# Reading the interface between a minibinder and Crossbronx-like

The target is the UBC core domain of protein crossbronx-like from *Drosophila mojavensis*. The site is a largely hydrophobic face of its β-sheet, bordered by loops and a helix.

Target sequence: NQGYQVLAEYEMIEQKKLRGIYAIPSYSSLLLWFGVIFIHSGMYSESAFRFSILLPDNFPDENCLPTVIFQKDIFHPHICPISHSLDLSPVFKDWHKDQHHIWHILKYIQAIFADPEGSVCNTHNGEPIPLTDVNNMEAMRLLANNRVDFALRAKASIVWSWK

The starting design, an 80-residue minibinder: GKNYRLTTEEARRHVIIMQVLMEARPESEQLKEIYRVAKRVAVAKDKEALTLEVVELKKPVIAAGGKEALIVKIMLDKIQ

Modelled complex:
Amino acid sequence: NQGYQVLAEYEMIEQKKLRGIYAIPSYSSLLLWFGVIFIHSGMYSESAFRFSILLPDNFPDENCLPTVIFQKDIFHPHICPISHSLDLSPVFKDWHKDQHHIWHILKYIQAIFADPEGSVCNTHNGEPIPLTDVNNMEAMRLLANNRVDFALRAKASIVWSWK
Amino acid sequence: GKNYRLTTEEARRHVIIMQVLMEARPESEQLKEIYRVAKRVAVAKDKEALTLEVVELKKPVIAAGGKEALIVKIMLDKIQ
């Protein structure tokens, strides 16, 4: 039954016809997906970032978020510089199978690169989220205090993405 | 695809998409061969003949059906 639910998630991605981002389940495990995002505008323009998505063993049951890990270091407040993991908690908090689907994860990945500044603000009042609530506090600090240096660090991520 | 000429940028995207497919299906010798020719397309000055070779290599994978065909077809459609 879980296998059917995961394959239904794949069909939803196809139906959404997302542009510039691709993800597919691995042959050996439907809980391990591989993907890539191609970014065409903004600070991360011309990037090709590969990633994996690991679904929890009880997917799609609640209380466990999927894990997204990028292949290489990407300078971004929500991406850990050590593990390369993307923090999904700003959008999902917990996984709710009736509300959340893998295509939402893909859209979020697109959103954090399209608008890194918006990704670190509380949508209710527009204030920055606390520094301790991000996976990369240095990236958050530079984004808030020195946008030019942030953009230069982000561009270094772009250079390595094609290798 | 219906277009046998790719820009350099399109060819580079195709190589990366093939890397993703090979991660998903590491045992597929057919995907490995497609990947090898795709890399040659990316560096070739005249890409037409090599792109046709990639298309021909993909046909039996697509014709065989199943999960392999679906994966290859989806990625092919998105780059062409």

Binder helix 1 lies across target Phe34, Val36, Phe38 and Arg50, while helix 4 meets target Tyr10 and Tyr22. Every structure and outcome here comes from a predictive model, and binding has not been measured. Each variant is built from the best design so far, called the reference, and compared with it.

## The sheet and its edges

What happens when p.Ile16Val, p.Ala24Tyr and p.Met75Tyr are combined? Binder Ile16 rests on target Val36, Phe38, Arg50 and Trp162. Binder Ala24 touches target Ile24 and shares a backbone hydrogen bond with Tyr27, while binder Met75 leans on target Tyr22.

The variant ranks far lower and has no reliable bound position. A cavity at 16 or crowding at 24 could be responsible, but this variant cannot separate its edits.

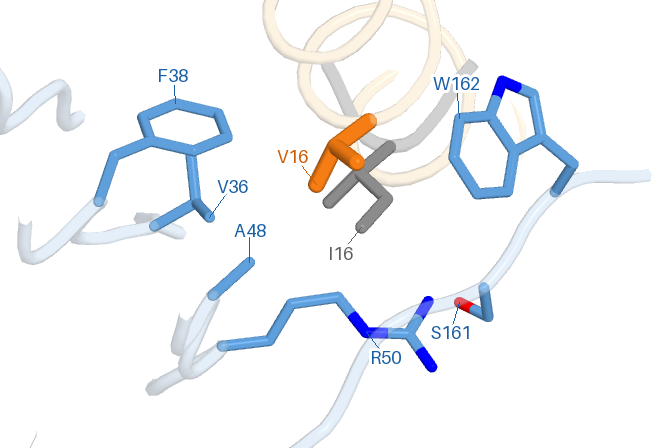
The p.Ile16Val edit, with the old side chain in gray, the new one in orange, and target residues including Val36, Phe38, Arg50 and Trp162 in blue. Each close-up shows one of several predicted models, with close polar atoms joined by dashes; a bond that most other predictions lack is treated as absent in the text.

How does p.Lys78Met fare? Binder Lys78, near the end of helix 4, lies against target Tyr22.

The edit is predicted to weaken binding greatly, and the binder's placement becomes uncertain. Methionine could in principle cover a tyrosine ring too, so the old contact does not explain the drop.

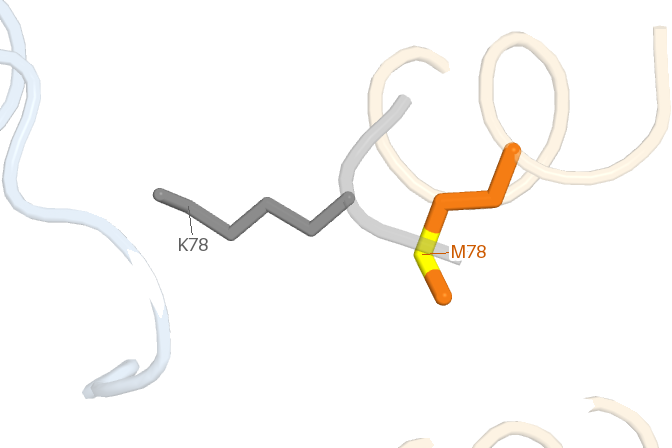
The p.Lys78Met edit, with the old binder overlaid on the new pose and no target residue near enough to draw.

What does p.Glu23Gln do? Binder Glu23 touches target Phe34 and forms a salt bridge with Arg50.

The ranking is about the same, so the reference stays. Gln23 keeps the Phe34 contact and hydrogen-bonds to target Gln71, which may offset the lost salt bridge. Elsewhere, helix 4 gains contact with target Tyr27 and loses it with Tyr10.

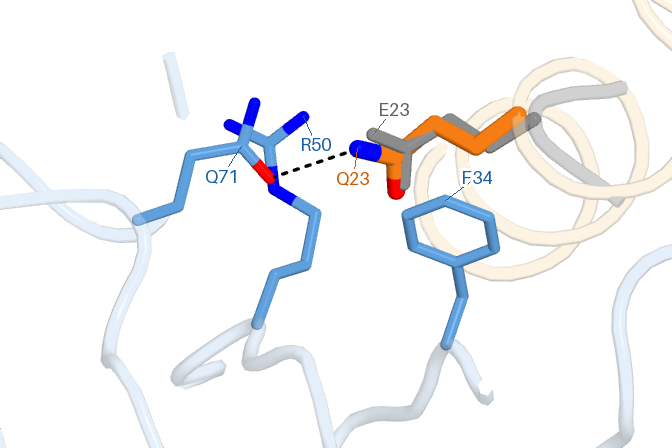
The p.Glu23Gln edit beside target Phe34, Arg50 and Gln71.

What is the effect of p.Arg13Ile? Binder Arg13 lies against the rings of target Phe38 and Trp162.

This variant ranks far worse, with no dependable pose. Short, branched isoleucine may lack the reach or the positive charge that suits these aromatic rings.

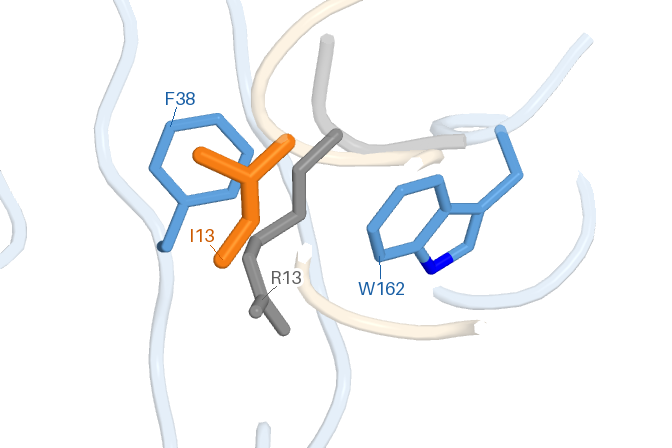
The p.Arg13Ile edit with target Phe38 and Trp162.

## The middle of helix 1

How does the design respond to p.Val20Asp? Binder Val20 sits on target Ile24, Phe34, Gly35 and Val36, at the center of the sheet.

The edit is expected to reduce affinity sharply, and the model no longer docks the binder with confidence. Burying a carboxylate here would probably strip it of water without adequate compensation.

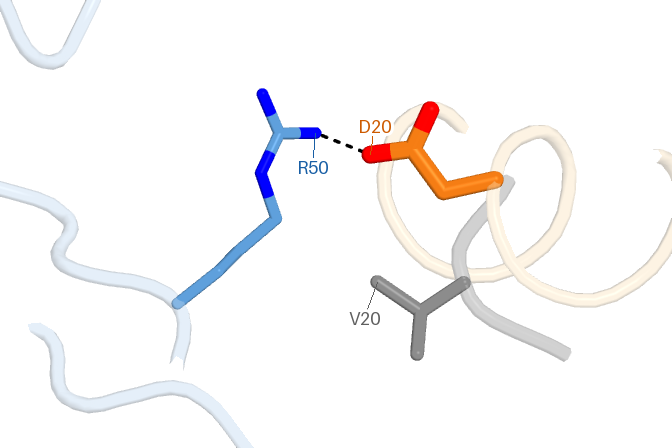
The p.Val20Asp edit with target Arg50, the old binder overlaid on the new pose.

And what about p.Val20Ile? It adds one carbon to the same binder valine, over target Gly35 and its neighbors.

The variant ranks far lower, and its pose is uncertain. Isoleucine is hydrophobic, so size seems to matter as well as polarity. The shallow space above the glycine may fit valine and little more.

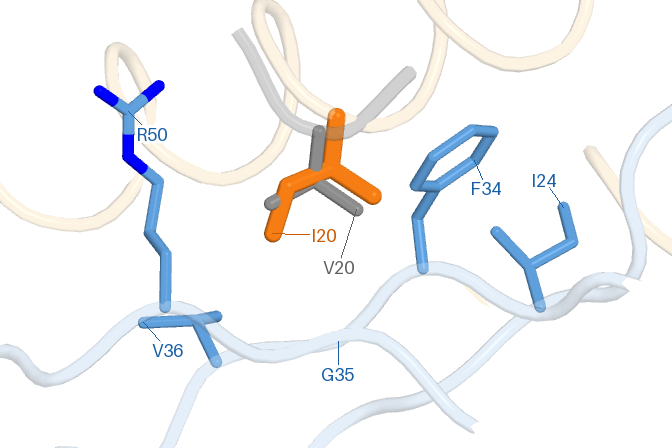
The p.Val20Ile edit among target Ile24, Phe34, Gly35, Val36 and Arg50.

Where does p.Gln19Glu rank? Binder Gln19 hydrogen-bonds to target Arg50.

It ranks worse, leaving the starting design as the reference. Glu19 makes a salt bridge with Arg50, but binder Ile16 loses contact with that arginine, and binder Arg12 and Ala24 lose packing on target Trp162 and Ile24. New contacts appear at target Tyr4, Leu7 and Pro25. Since binder Glu23 already pairs with Arg50, a second acid may add little while disturbing the packing.

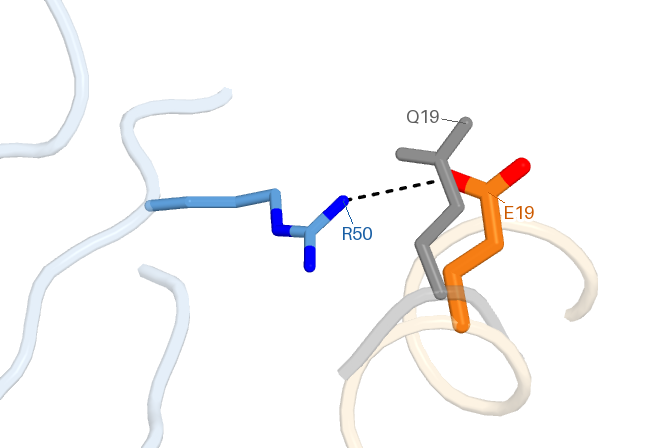
The p.Gln19Glu edit next to target Arg50.

## The charged rim

What comes of making p.Glu9Arg, p.Arg12Lys and p.Ile74Arg together? Binder Glu9 sits near the like charge of target Glu46. Binder Arg12 touches target Trp162, and binder Ile74 touches target Tyr10.

The combination is predicted to strengthen binding and becomes the reference. Arg9 forms a salt bridge with target Glu46 and a hydrogen bond with His40, Lys12 stays on Trp162, and Arg74 lies against target Glu14. A better charge match with the acidic rim is a plausible reason, though no single edit can take the credit.

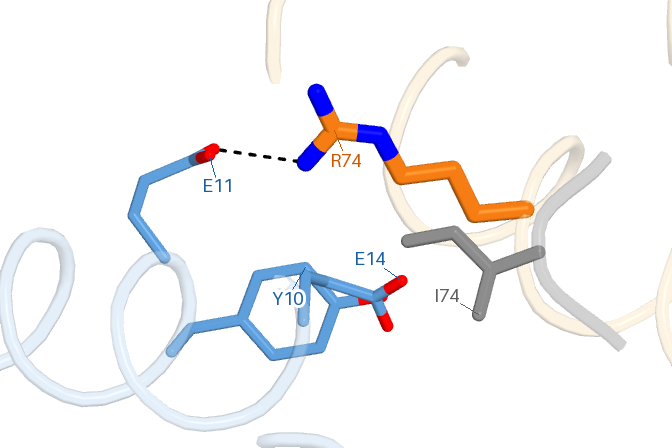
The p.Ile74Arg edit with target Tyr10, Glu11 and Glu14.

How does p.Arg9Asn compare? It replaces the binder arginine that bonds to target His40 and Glu46.

Predicted binding is essentially unchanged, and Arg9 is retained. Asn9 has no lasting target contact, while binder Glu27 now touches target Tyr27 and binder Lys78 hydrogen-bonds to target Tyr22. The salt bridge appears dispensable, so any benefit at position 9 may come from removing the original repulsion.

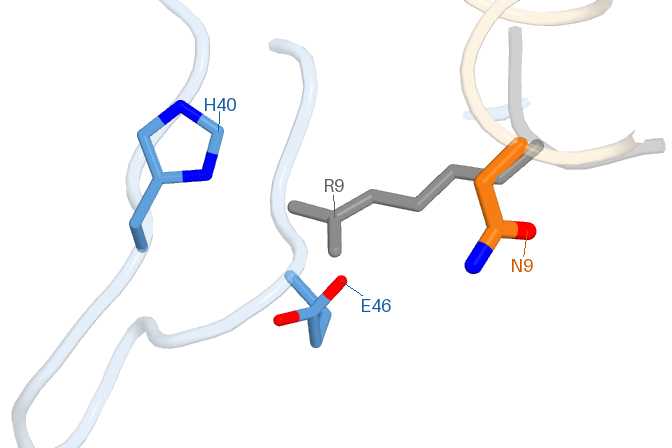
The p.Arg9Asn edit with target His40 and Glu46.

## Helix 4 and the flanks of helix 1

What follows from p.Gln19Trp, p.Leu21Trp and p.Lys67Leu? In the current reference, binder Gln19 rests on target Arg50, binder Leu21 grazes target Ile24, and binder Lys67 meets target Leu7.

Together they are expected to reduce affinity greatly, and no trustworthy pose emerges. Two tryptophans may be too bulky for helix 1 to settle on the sheet, although losing the lysine could also contribute.

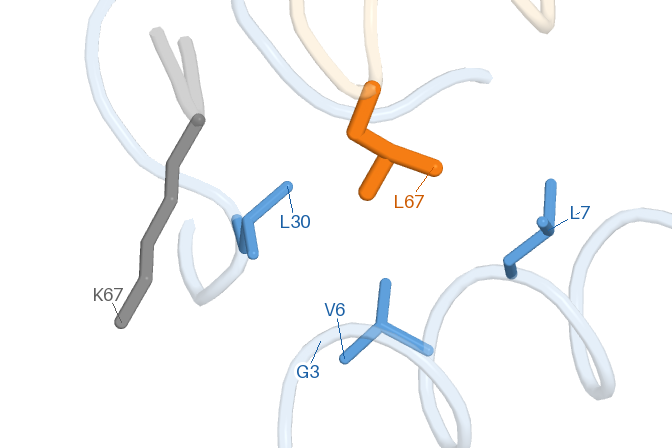
The p.Lys67Leu edit with target Gly3, Val6, Leu7 and Leu30, the old binder overlaid on the new pose.

What does p.Met75Tyr do alone? Binder Met75 has no consistent target contact in this reference.

The variant ranks about level and is not carried forward. Tyr75 touches target Tyr10, Tyr22, Ala23 and Ile24 and hydrogen-bonds to the Ala23 backbone, so more contact need not mean a higher rank. The result also points toward p.Ile16Val or p.Ala24Tyr as the trouble in the first variant, though the background differs.

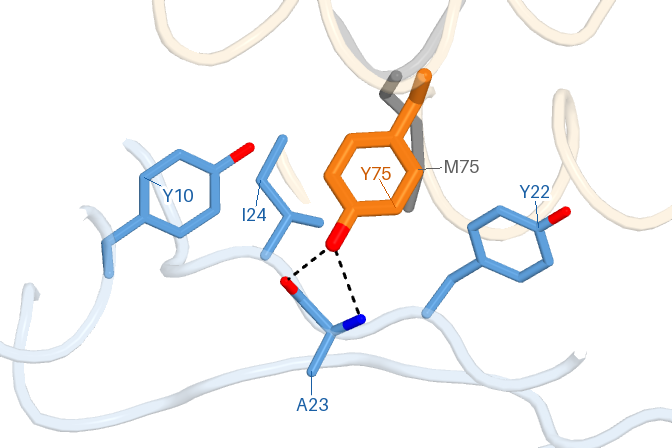
The p.Met75Tyr edit among target Tyr10, Tyr22, Ala23 and Ile24.

## The aromatic patches and the sheet

How does p.Arg13Lys turn out? Binder Arg13 still rests on target Phe38 and Trp162.

It ranks slightly higher and becomes the reference. Lys13 keeps only the Phe38 contact, and binder Arg74 picks up target Tyr10. Taken with the isoleucine result, this suggests that position 13 suits a long, flexible, positive side chain and need not reach Trp162.

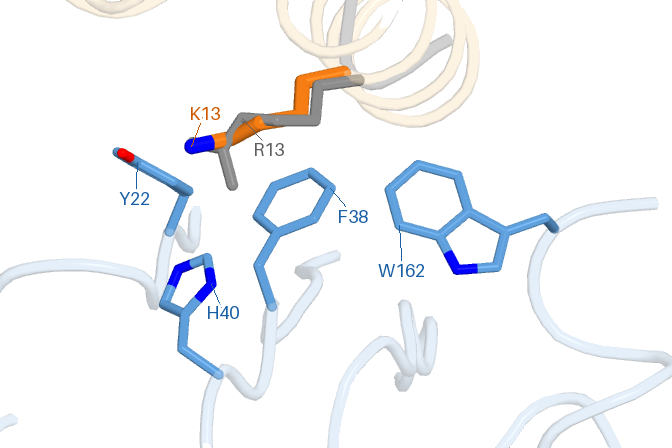
The p.Arg13Lys edit with target Tyr22, Phe38, His40 and Trp162.

What happens with the charge reversal p.Lys78Asp? Binder Lys78 now forms a salt bridge with target Glu14 and lies against Tyr22.

The edit is expected to enhance affinity and joins the reference. Asp78 makes no persistent target contact, but binder Leu21 gains packing on target Ile24, and binder Lys67 gains packing and a backbone hydrogen bond with target Tyr10. Some contact with target Arg50 and Pro25 is lost. The benefit may be indirect, through a reseating of helix 4. Removing the lysine seems insufficient by itself, since methionine ranks far worse in the starting background.

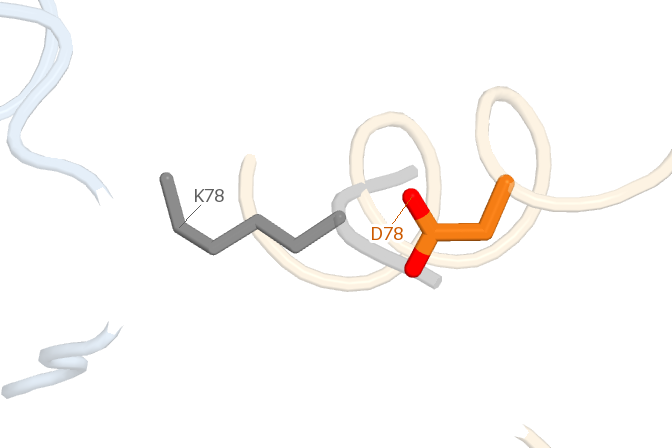
The p.Lys78Asp edit, with the old binder overlaid on the new pose and no target residue within drawing range.

How do p.Arg9Gln, p.Gln19Asp and p.Val20Tyr behave together? Binder Arg9 bonds to target His40 and Glu46, binder Gln19 hydrogen-bonds to target Arg50, and binder Val20 covers target Phe34, Gly35 and Val36.

This set is predicted to weaken binding severely, with no credible pose, and the reference stands. Tyr20 is the likeliest cause, since even isoleucine is poorly tolerated there, but the acid at 19 may contribute and the effects are not isolated.

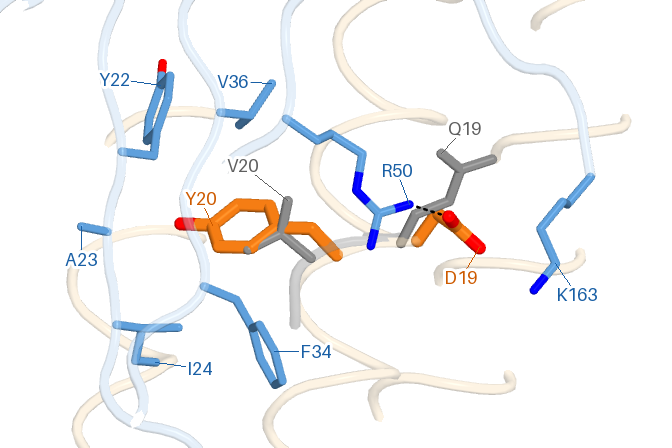
The p.Val20Tyr and p.Gln19Asp edits, with target residues including Ile24, Phe34, Val36 and Arg50.

## The whole interface

The best design carries p.Glu9Arg, p.Arg12Lys, p.Arg13Lys, p.Ile74Arg and p.Lys78Asp. It ranks far better than the start, and its interface is predicted with confidence.

Its sequence: GKNYRLTTREAKKHVIIMQVLMEARPESEQLKEIYRVAKRVAVAKDKEALTLEVVELKKPVIAAGGKEALIVKRMLDDIQ

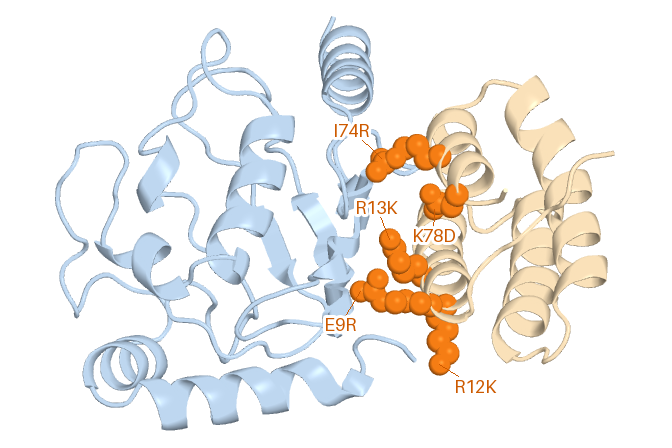
The final complex, with the target in pale blue, the binder in pale orange, and side chains that differ from the start as orange spheres.

The predictions favor a binder whose helix 1 lays snug hydrophobic side chains on the target's sheet: Ile16, Ile17, Val20 and Leu21. Beside them, neutral Gln19 and either glutamate or glutamine at 23 suit the area around target Arg50. Binder position 13 does best with lysine, or nearly as well with arginine, against target Phe38, and small Ala24 makes a backbone hydrogen bond with target Tyr27.

At the rim, the favored designs have arginine or asparagine at 9, near target Glu46. Helix 4 contributes Lys67 against target Tyr10 and Tyr27, Ile71 on target Tyr22 and Ile24, and Arg74 paired with target Glu14. Aspartate is preferred at 78, despite having no steady partner.

The predictions argue against aspartate or added bulk at binder position 20, isoleucine at 13, an acid at 19 and methionine at 78. Shrinking position 16 or placing large rings at 19, 21 or 24 also looks risky, though that evidence comes only from combined edits.